# Editing a Helical Minibinder Against a DUF4154 Protein

The starting design is a 65-residue minibinder with two helices and a tail, set against a DUF4154 domain-containing protein from Thioflexithrix psekupsensis, possibly just one domain of it.

Target sequence: MSQVSDDYFLKSTFLLNLVRFIEWPDEPMPKPEPLYFCFFGNDSFGTALDNIREKTVRGRELIIRKNIAFFEIKTCHLLFIDASKKEELNSILEATANYPILTVGDTPDFASAGGLVNLINYQGRIMLEINIDAAQRTQLRISSRLLSLARLIEEKRSQ

Starting binder: DETVRELRRGMDNINAVLAKLRAAGGDAEARKELYAELFREQDKFDRAVEEVRERARKAGESDFQ

The two are predicted to dock like this:
Amino acid sequence: MSQVSDDYFLKSTFLLNLVRFIEWPDEPMPKPEPLYFCFFGNDSFGTALDNIREKTVRGRELIIRKNIAFFEIKTCHLLFIDASKKEELNSILEATANYPILTVGDTPDFASAGGLVNLINYQGRIMLEINIDAAQRTQLRISSRLLSLARLIEEKRSQ
Amino acid sequence: DETVRELRRGMDNINAVLAKLRAAGGDAEARKELYAELFREQDKFDRAVEEVRERARKAGESDFQ
Repeated sequence: MSQVSDDYFLKSTFLLNLVRFIEWPDEPMPKPEPLYFCFFGNDSFGTALDNIREKTVRGRELIIRKNIAFFEIKTCHLLFIDASKKEELNSILEATANYPILTVGDTPDFASAGGLVNLINYQGRIMLEINIDAAQRTQLRISSRLLSLARLIEEKRSQ
Repeated sequence: DETVRELRRGMDNINAVLAKLRAAGGDAEARKELYAELFREQDKFDRAVEEVRERARKAGESDFQ
């Protein structure tokens, strides 16, 4: 059993924790609609997502969508962009920029490339990074406490 | 801020379970107990977050940008 599998169980835990600090523009809502957690690219999480499947956030049930197509990313509330989509990352971030979508990754350059939240492996720990430029641009409301718990990253400009 | 320290402690506790899982290797009994510990720490963190939000709401303070 690999360390990678354990890492993804903790990352699933942090995805849930993260969403509790974020409100979408249509909230509060009288009749809560589901929150769509979309996973784009290879399925690195596997069964780790069972850990959060039964949870709710502010009365909203979580619906997990795996193996989504590019045209479906705009329907997501949280979009986890797998490392297998590295070559498409800029296009994905551009396509989601004007939508209230929480983009999440777990690769070293994700946050500096324009992704909103990164789940980084650092010295044996899972830590949060937040792109402060993306945070200022987003339509999402982000808790000041989440910003205090994360390492704040400045967006890297292209050469 | 005592609220941020409480939440950070929760995150540290969750990460401490990861360290224990790595140390346990393939020990199935230890790993079973450690995953139970992980779910308990997650539940504690969930409650802490909701309490922080409730306290902010009752105080009329914005917790959001």

The binder's first helix lays Leu7, Met11, Ile14 and Leu18 on a largely hydrophobic surface that includes target Leu10, Phe14, Phe21, Ile126 and Leu149. Its second helix runs from target Asp6 toward Arg20 and Glu23, and its tail lies along target residues 141 to 145.

Every structure here is a prediction, and every verdict on binding comes from scoring those modelled interfaces, with nothing measured. Each mutant is made from, and compared with, the best design so far, called the template. Edited residues always belong to the binder.

## 1. Thr3→Glu and Ser62→Tyr

Thr3, in the first helix, rests against target Arg145, while Ser62 in the tail has no lasting partner. What do an acid and an aromatic ring do here?

Result: The mutant ranks higher and becomes the template. Glu3 forms a salt bridge with target Arg145, whereas Tyr62 finds no consistent contact. The charge pair is the likelier cause, though the edits are not tested separately.

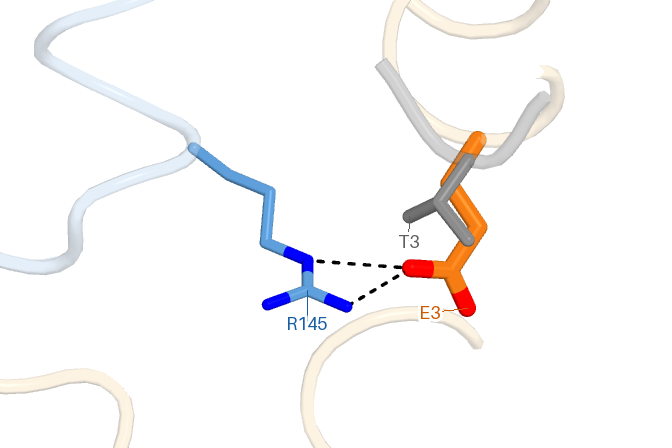
Thr3→Glu beside target Arg145, with the old side chain gray, the new one orange and target residues blue. The close-ups each come from a single predicted structure, whose polar contacts are dashed; a bond that most other predictions lack is treated as absent in the text.

## 2. Arg31→Leu

Arg31, in the second helix, makes a salt bridge with target Asp6. Can a hydrophobic side chain take its place?

Result: The mutant ranks far lower, and the prediction cannot place the binder with confidence. Leucine cannot pair with a carboxylate, which suggests that the salt bridge helps anchor this end of the binder.

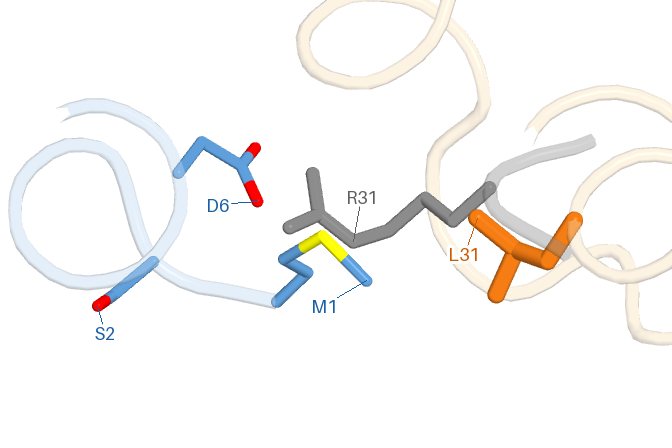
Arg31→Leu with target Met1, Ser2 and Asp6.

## 3. Phe39→Asp and Asp63→Tyr

Phe39, in the second helix, lies against target Phe9 and Asn51. Asp63 in the tail touches target Ser143, shares a backbone hydrogen bond with Ser144 and pairs with Arg145. What if ring and acid trade places?

Result: The modelled interface deteriorates. Asp39 forms a salt bridge with target Lys55, and Tyr63 hydrogen-bonds to target Glu23 while touching Arg141 and Ser143. These gains apparently fail to repay the lost aromatic packing and Arg145 pairing, but either edit could be responsible.

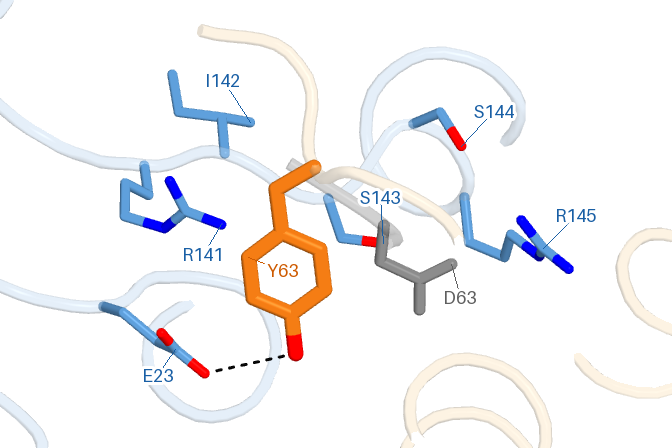
Asp63→Tyr with target Glu23 and Arg141 through Arg145.

## 4. Arg53→Leu and Gln65→Asn

Arg53, in the second helix, pairs with target Glu23, touches Phe21 and hydrogen-bonds to the Arg20 backbone. The terminal Gln65 bonds to the backbone of target Ala135. How do shorter side chains fare?

Result: The pair is predicted to be harmless but no help, so the template stays. Leu53 sits against target Arg20 and Phe21, and Asn65 makes a backbone hydrogen bond with target Ile142. The new contacts may offset the old.

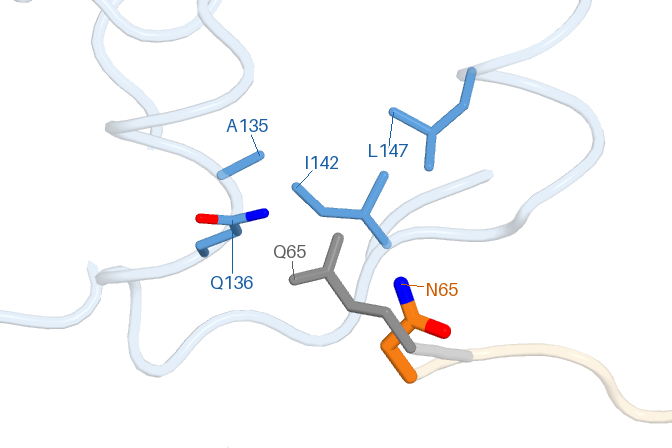
Gln65→Asn with target Ala135, Gln136, Ile142 and Leu147.

## 5. Leu21→Phe

Leu21, in the first helix, leans on target Asp6. What happens with a larger hydrophobic group?

Result: This mutant is far inferior by the score. Phe21 of the binder still touches target Asp6, but binder Tyr35 loses its hydrogen bond to that residue and binder Ile14 leaves target Leu10. The ring probably disturbs a close fit that suits leucine.

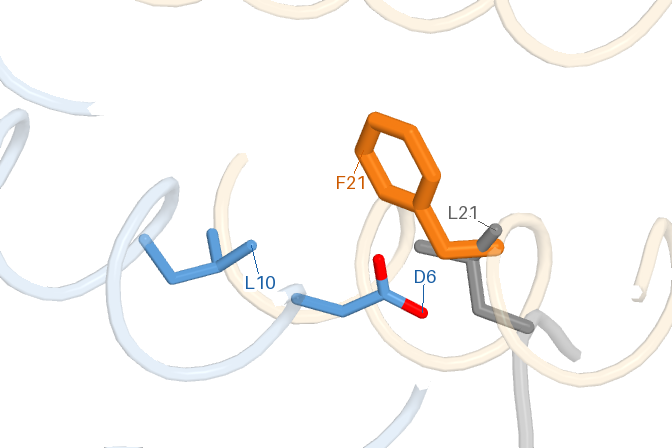
Leu21→Phe with target Asp6 and Leu10.

## 6. Leu21→Met and Phe64→Val

Leu21 borders target Asp6, and Phe64 in the tail contacts target Glu23 and Arg141. What follows from a flexible chain at the first site and a small branched one at the second?

Result: Together the edits are expected to hurt badly. Met21 stays on target Asp6, while Val64 shifts to target Ala135. Valine may be too small for the ring's seat, although losing leucine's shape at position 21 could also matter.

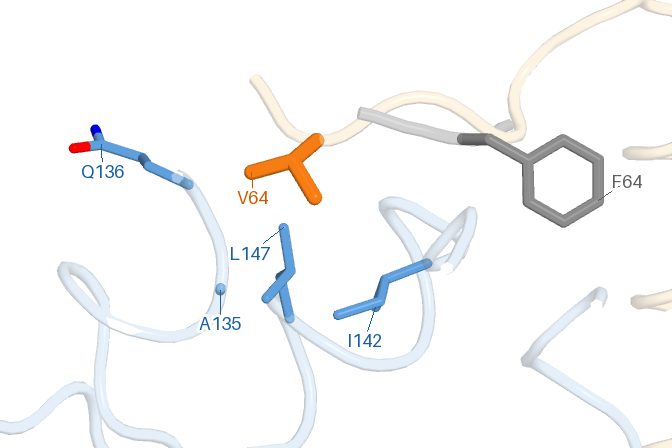
Phe64→Val with target Ala135, Gln136, Ile142 and Leu147, the old binder laid onto the new pose.

## 7. Glu50→Asn

Glu50, in the second helix, lies against target Arg20 and forms a salt bridge with it. Does the charge matter?

Result: The ranking hardly moves, and the template is kept. Asn50 hydrogen-bonds to the same arginine. A neutral polar partner seems sufficient, perhaps because binder Asp46 also pairs with target Arg20.

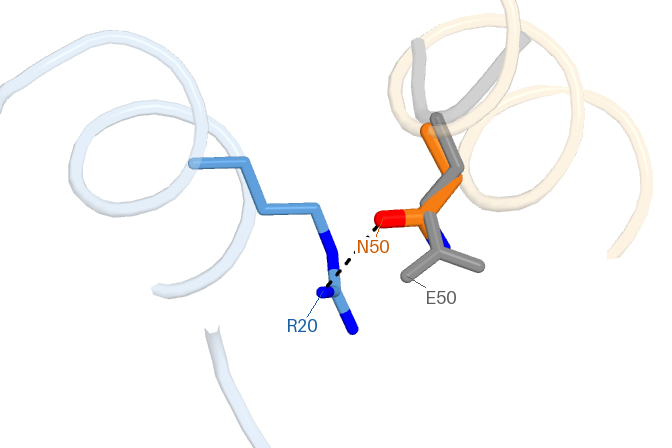
Glu50→Asn beside target Arg20.

## 8. Val4→Arg and Asn15→Tyr

In the first helix, Val4 touches target Ser148, while Asn15 touches target Arg125 and hydrogen-bonds to the Ile126 backbone. How does the interface respond to larger residues at both sites?

Result: It deteriorates sharply in the model. Arg4 only grazes target Ser148 and Leu149. Tyr15 keeps the old contacts and reaches target Leu10, but binder Met11 and Ile14 lose hydrophobic contacts. Added bulk at either site may unseat the helix.

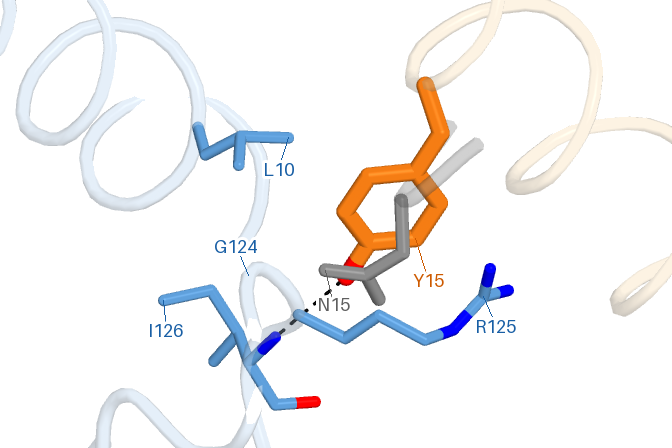
Asn15→Tyr with target Leu10, Gly124, Arg125 and Ile126.

## 9. Arg53→Leu

Arg53 in the template still contacts target Arg20, Phe21 and Glu23. What does leucine do without an accompanying edit?

Result: The mutant ranks about level with the template and is not adopted. Leu53 again settles on target Arg20 and Phe21. Compact hydrophobic packing appears able to stand in for the salt bridge to Glu23.

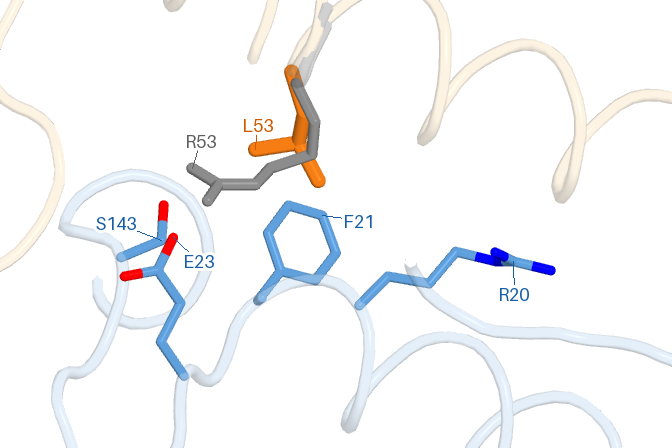
Arg53→Leu with target Arg20, Phe21, Glu23 and Ser143.

## 10. Phe39→Ser and Asp63→His

Phe39 covers target Phe9 and Asn51, and Asp63 engages target Ser143, Ser144 and Arg145. What do a small hydroxyl group and an imidazole ring make of these sites?

Result: The combination is predicted to be very harmful. Ser39 has no stable partner, and His63 touches only target Arg141. As in mutant 3, aromatic packing and a salt bridge disappear together, so their shares of the loss are unknown.

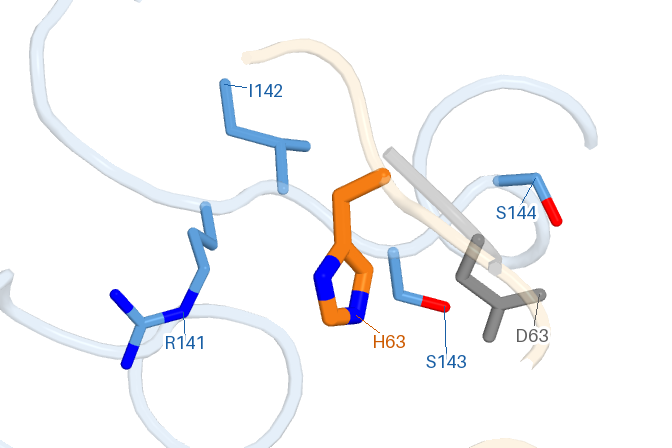
Asp63→His with target Arg141 through Ser144, the old binder laid onto the new pose.

## 11. Leu18→Glu and Phe64→Met

Leu18, in the first helix, nestles among target Asp6, Leu10 and Ile126, while Phe64 meets target Glu23 and Arg141. How do an acid and a flexible hydrophobic chain compare?

Result: The mutant falls far below the template in rank. Glu18 keeps target Leu10 but brings its negative charge near target Asp7, and Met64 moves to target Ser143. Repulsion and reduced packing at position 18 are plausible causes, as is the missing ring at 64.

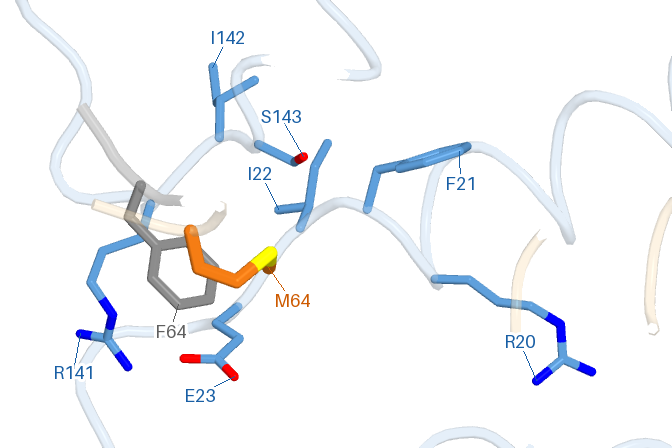
Phe64→Met with target Arg20 through Glu23 and Arg141 through Ser143.

## 12. Arg53→Trp

Arg53 spans target Arg20, Phe21 and Glu23. What does a broad aromatic side chain do in that space?

Result: The mutant is inferior by the score. Trp53 merely brushes target Arg20, Glu23, Arg58 and Ser143. The rigid ring seems to provide neither arginine's polar bonds nor leucine's close packing.

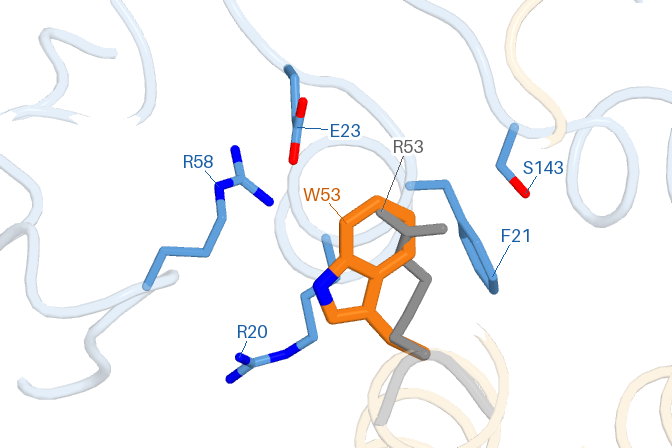
Arg53→Trp with target Arg20, Phe21, Glu23, Arg58 and Ser143.

## 13. Phe39→His and Phe45→Tyr

In the second helix, Phe39 touches target Phe9 and Asn51, and Phe45 touches target Phe14 and Asn17. What changes when both rings become more polar?

Result: These edits are expected to hurt. His39 keeps target Phe9 but loses Asn51, and Tyr45 retains the old partners. Nonpolar rings may suit this surface better, though such small contact changes do not settle the cause.

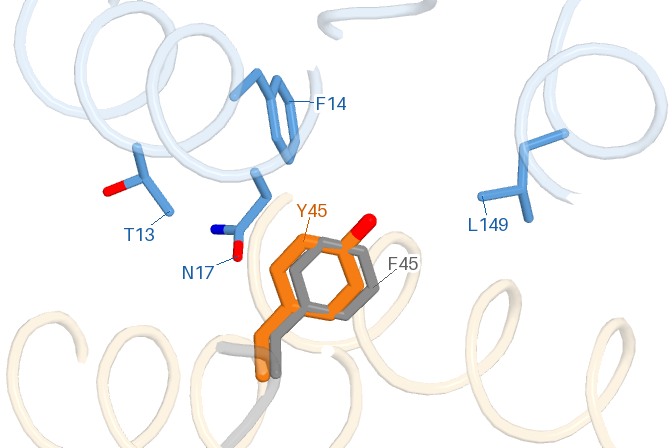
Phe45→Tyr with target Thr13, Phe14, Asn17 and Leu149.

## 14. Glu3→Asp

Glu3 forms a salt bridge with target Arg145. Does it matter if the same charge sits on a shorter side chain?

Result: The modelled interface improves, and this mutant becomes the template. Asp3 keeps the salt bridge. In the tail, binder Asp63 gains a hydrogen bond to target Ser144, and binder Gln65 bonds to the target Ile142 backbone and touches Leu147. The shorter acid may hold Arg145 in a position that lets the tail settle.

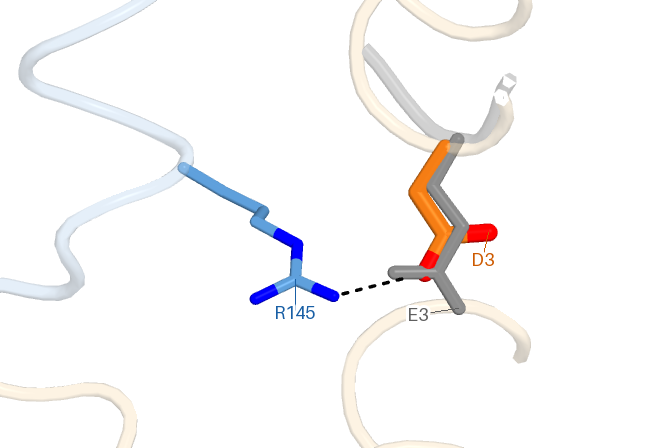
Glu3→Asp beside target Arg145.

## 15. Glu50→Arg

Glu50 remains paired with target Arg20. What does reversing its charge do?

Result: The mutant ranks lower. Arg50 still touches target Arg20, now placing positive charges together, and binder Asp46 loses its packing on that arginine and its hydrogen bond to target Asn17. Since neutral asparagine is tolerated, repulsion is a likelier cause than the missing salt bridge.

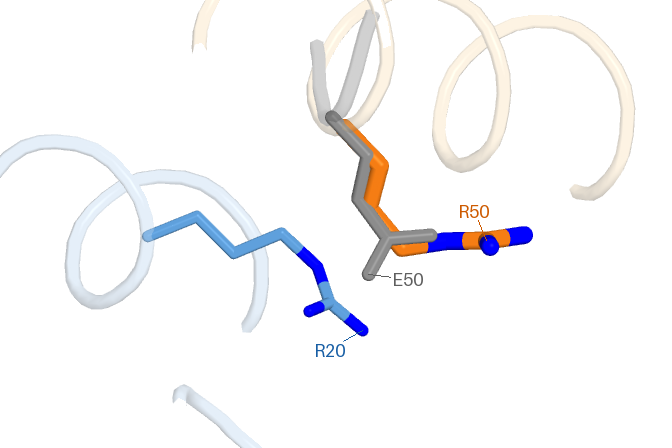
Glu50→Arg beside target Arg20.

## 16. Leu7→Phe and Gln42→Arg

Leu7, in the first helix, contacts target Phe21 and Leu149. Gln42, in the second, hydrogen-bonds to target Thr13 and the Phe9 backbone. How do bulkier replacements fare?

Result: The predicted interface suffers a large setback. Phe7 keeps leucine's partners, but binder Met11 loses target Leu149. Arg42 gives up glutamine's bonds and reaches target Asn51 instead. Crowding, lost hydrogen bonds or both could account for it.

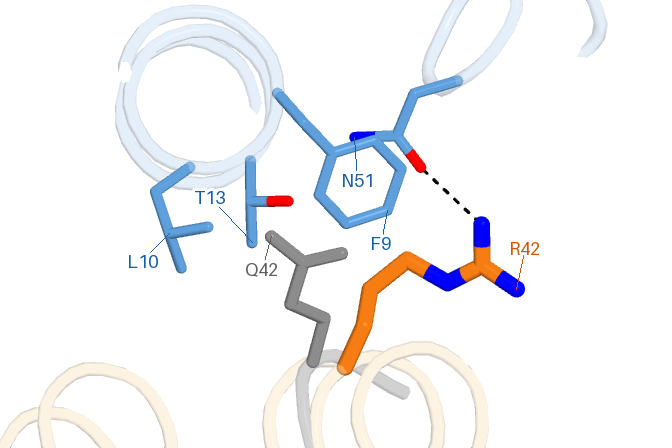
Gln42→Arg with target Phe9, Leu10, Thr13 and Asn51.

## 17. Asp12→Glu and Leu18→Asn

In the first helix, Asp12 pairs with target Arg125, and Leu18 sits among target Asp6, Leu10 and Ile126. What comes of a longer acid and a neutral amide?

Result: The mutant ranks much lower. Glu12 preserves the salt bridge. Asn18 hydrogen-bonds to target Gln3 and Asp7 and keeps Leu10 but leaves Ile126, while binder Arg22 loses its salt bridge with target Asp7. Along with mutant 11, this suggests that position 18 needs hydrophobic packing, although neither mutant isolates it.

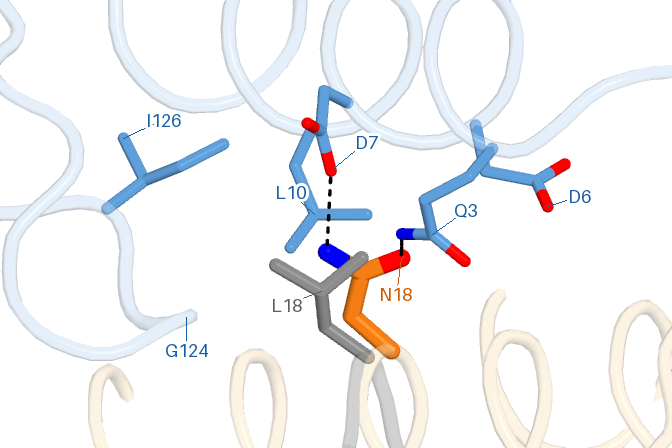
Leu18→Asn with target Gln3, Asp6, Asp7, Leu10, Gly124 and Ile126.

## What the target asks of a binder

The best design is mutant 14, carrying Thr3→Asp and Ser62→Tyr relative to the start. It ranks far higher than the starting design, and its interface is predicted with confidence.

Final binder: DEDVRELRRGMDNINAVLAKLRAAGGDAEARKELYAELFREQDKFDRAVEEVRERARKAGEYDFQ

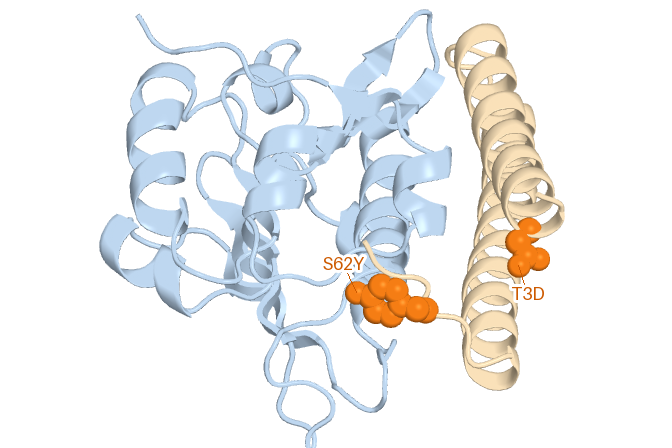
The whole final complex, with the target pale blue, the binder pale orange and side chains that differ from the start as orange spheres.

The predictions favor charges that complement the target at each end of the interface: an acid at binder position 3, preferably aspartate, for target Arg145, and arginine at 31 for target Asp6. Between them, binder Leu7, Met11, Ile14 and Leu18 cover the hydrophobic surface, with leucine preferred over phenylalanine at 21. On the weaker evidence of paired edits, the models also favor keeping binder Leu18, the rings of Phe39 and Phe64, the hydrogen-bonding Gln42 and the acidic Asp63.

Binder position 50 accepts glutamate or asparagine, and 53 accepts arginine or leucine. The predictions argue against a positive charge at 50 facing target Arg20 and against tryptophan at 53. More tentatively, they disfavor polar residues at 18 and extra bulk along the contact face of the first helix.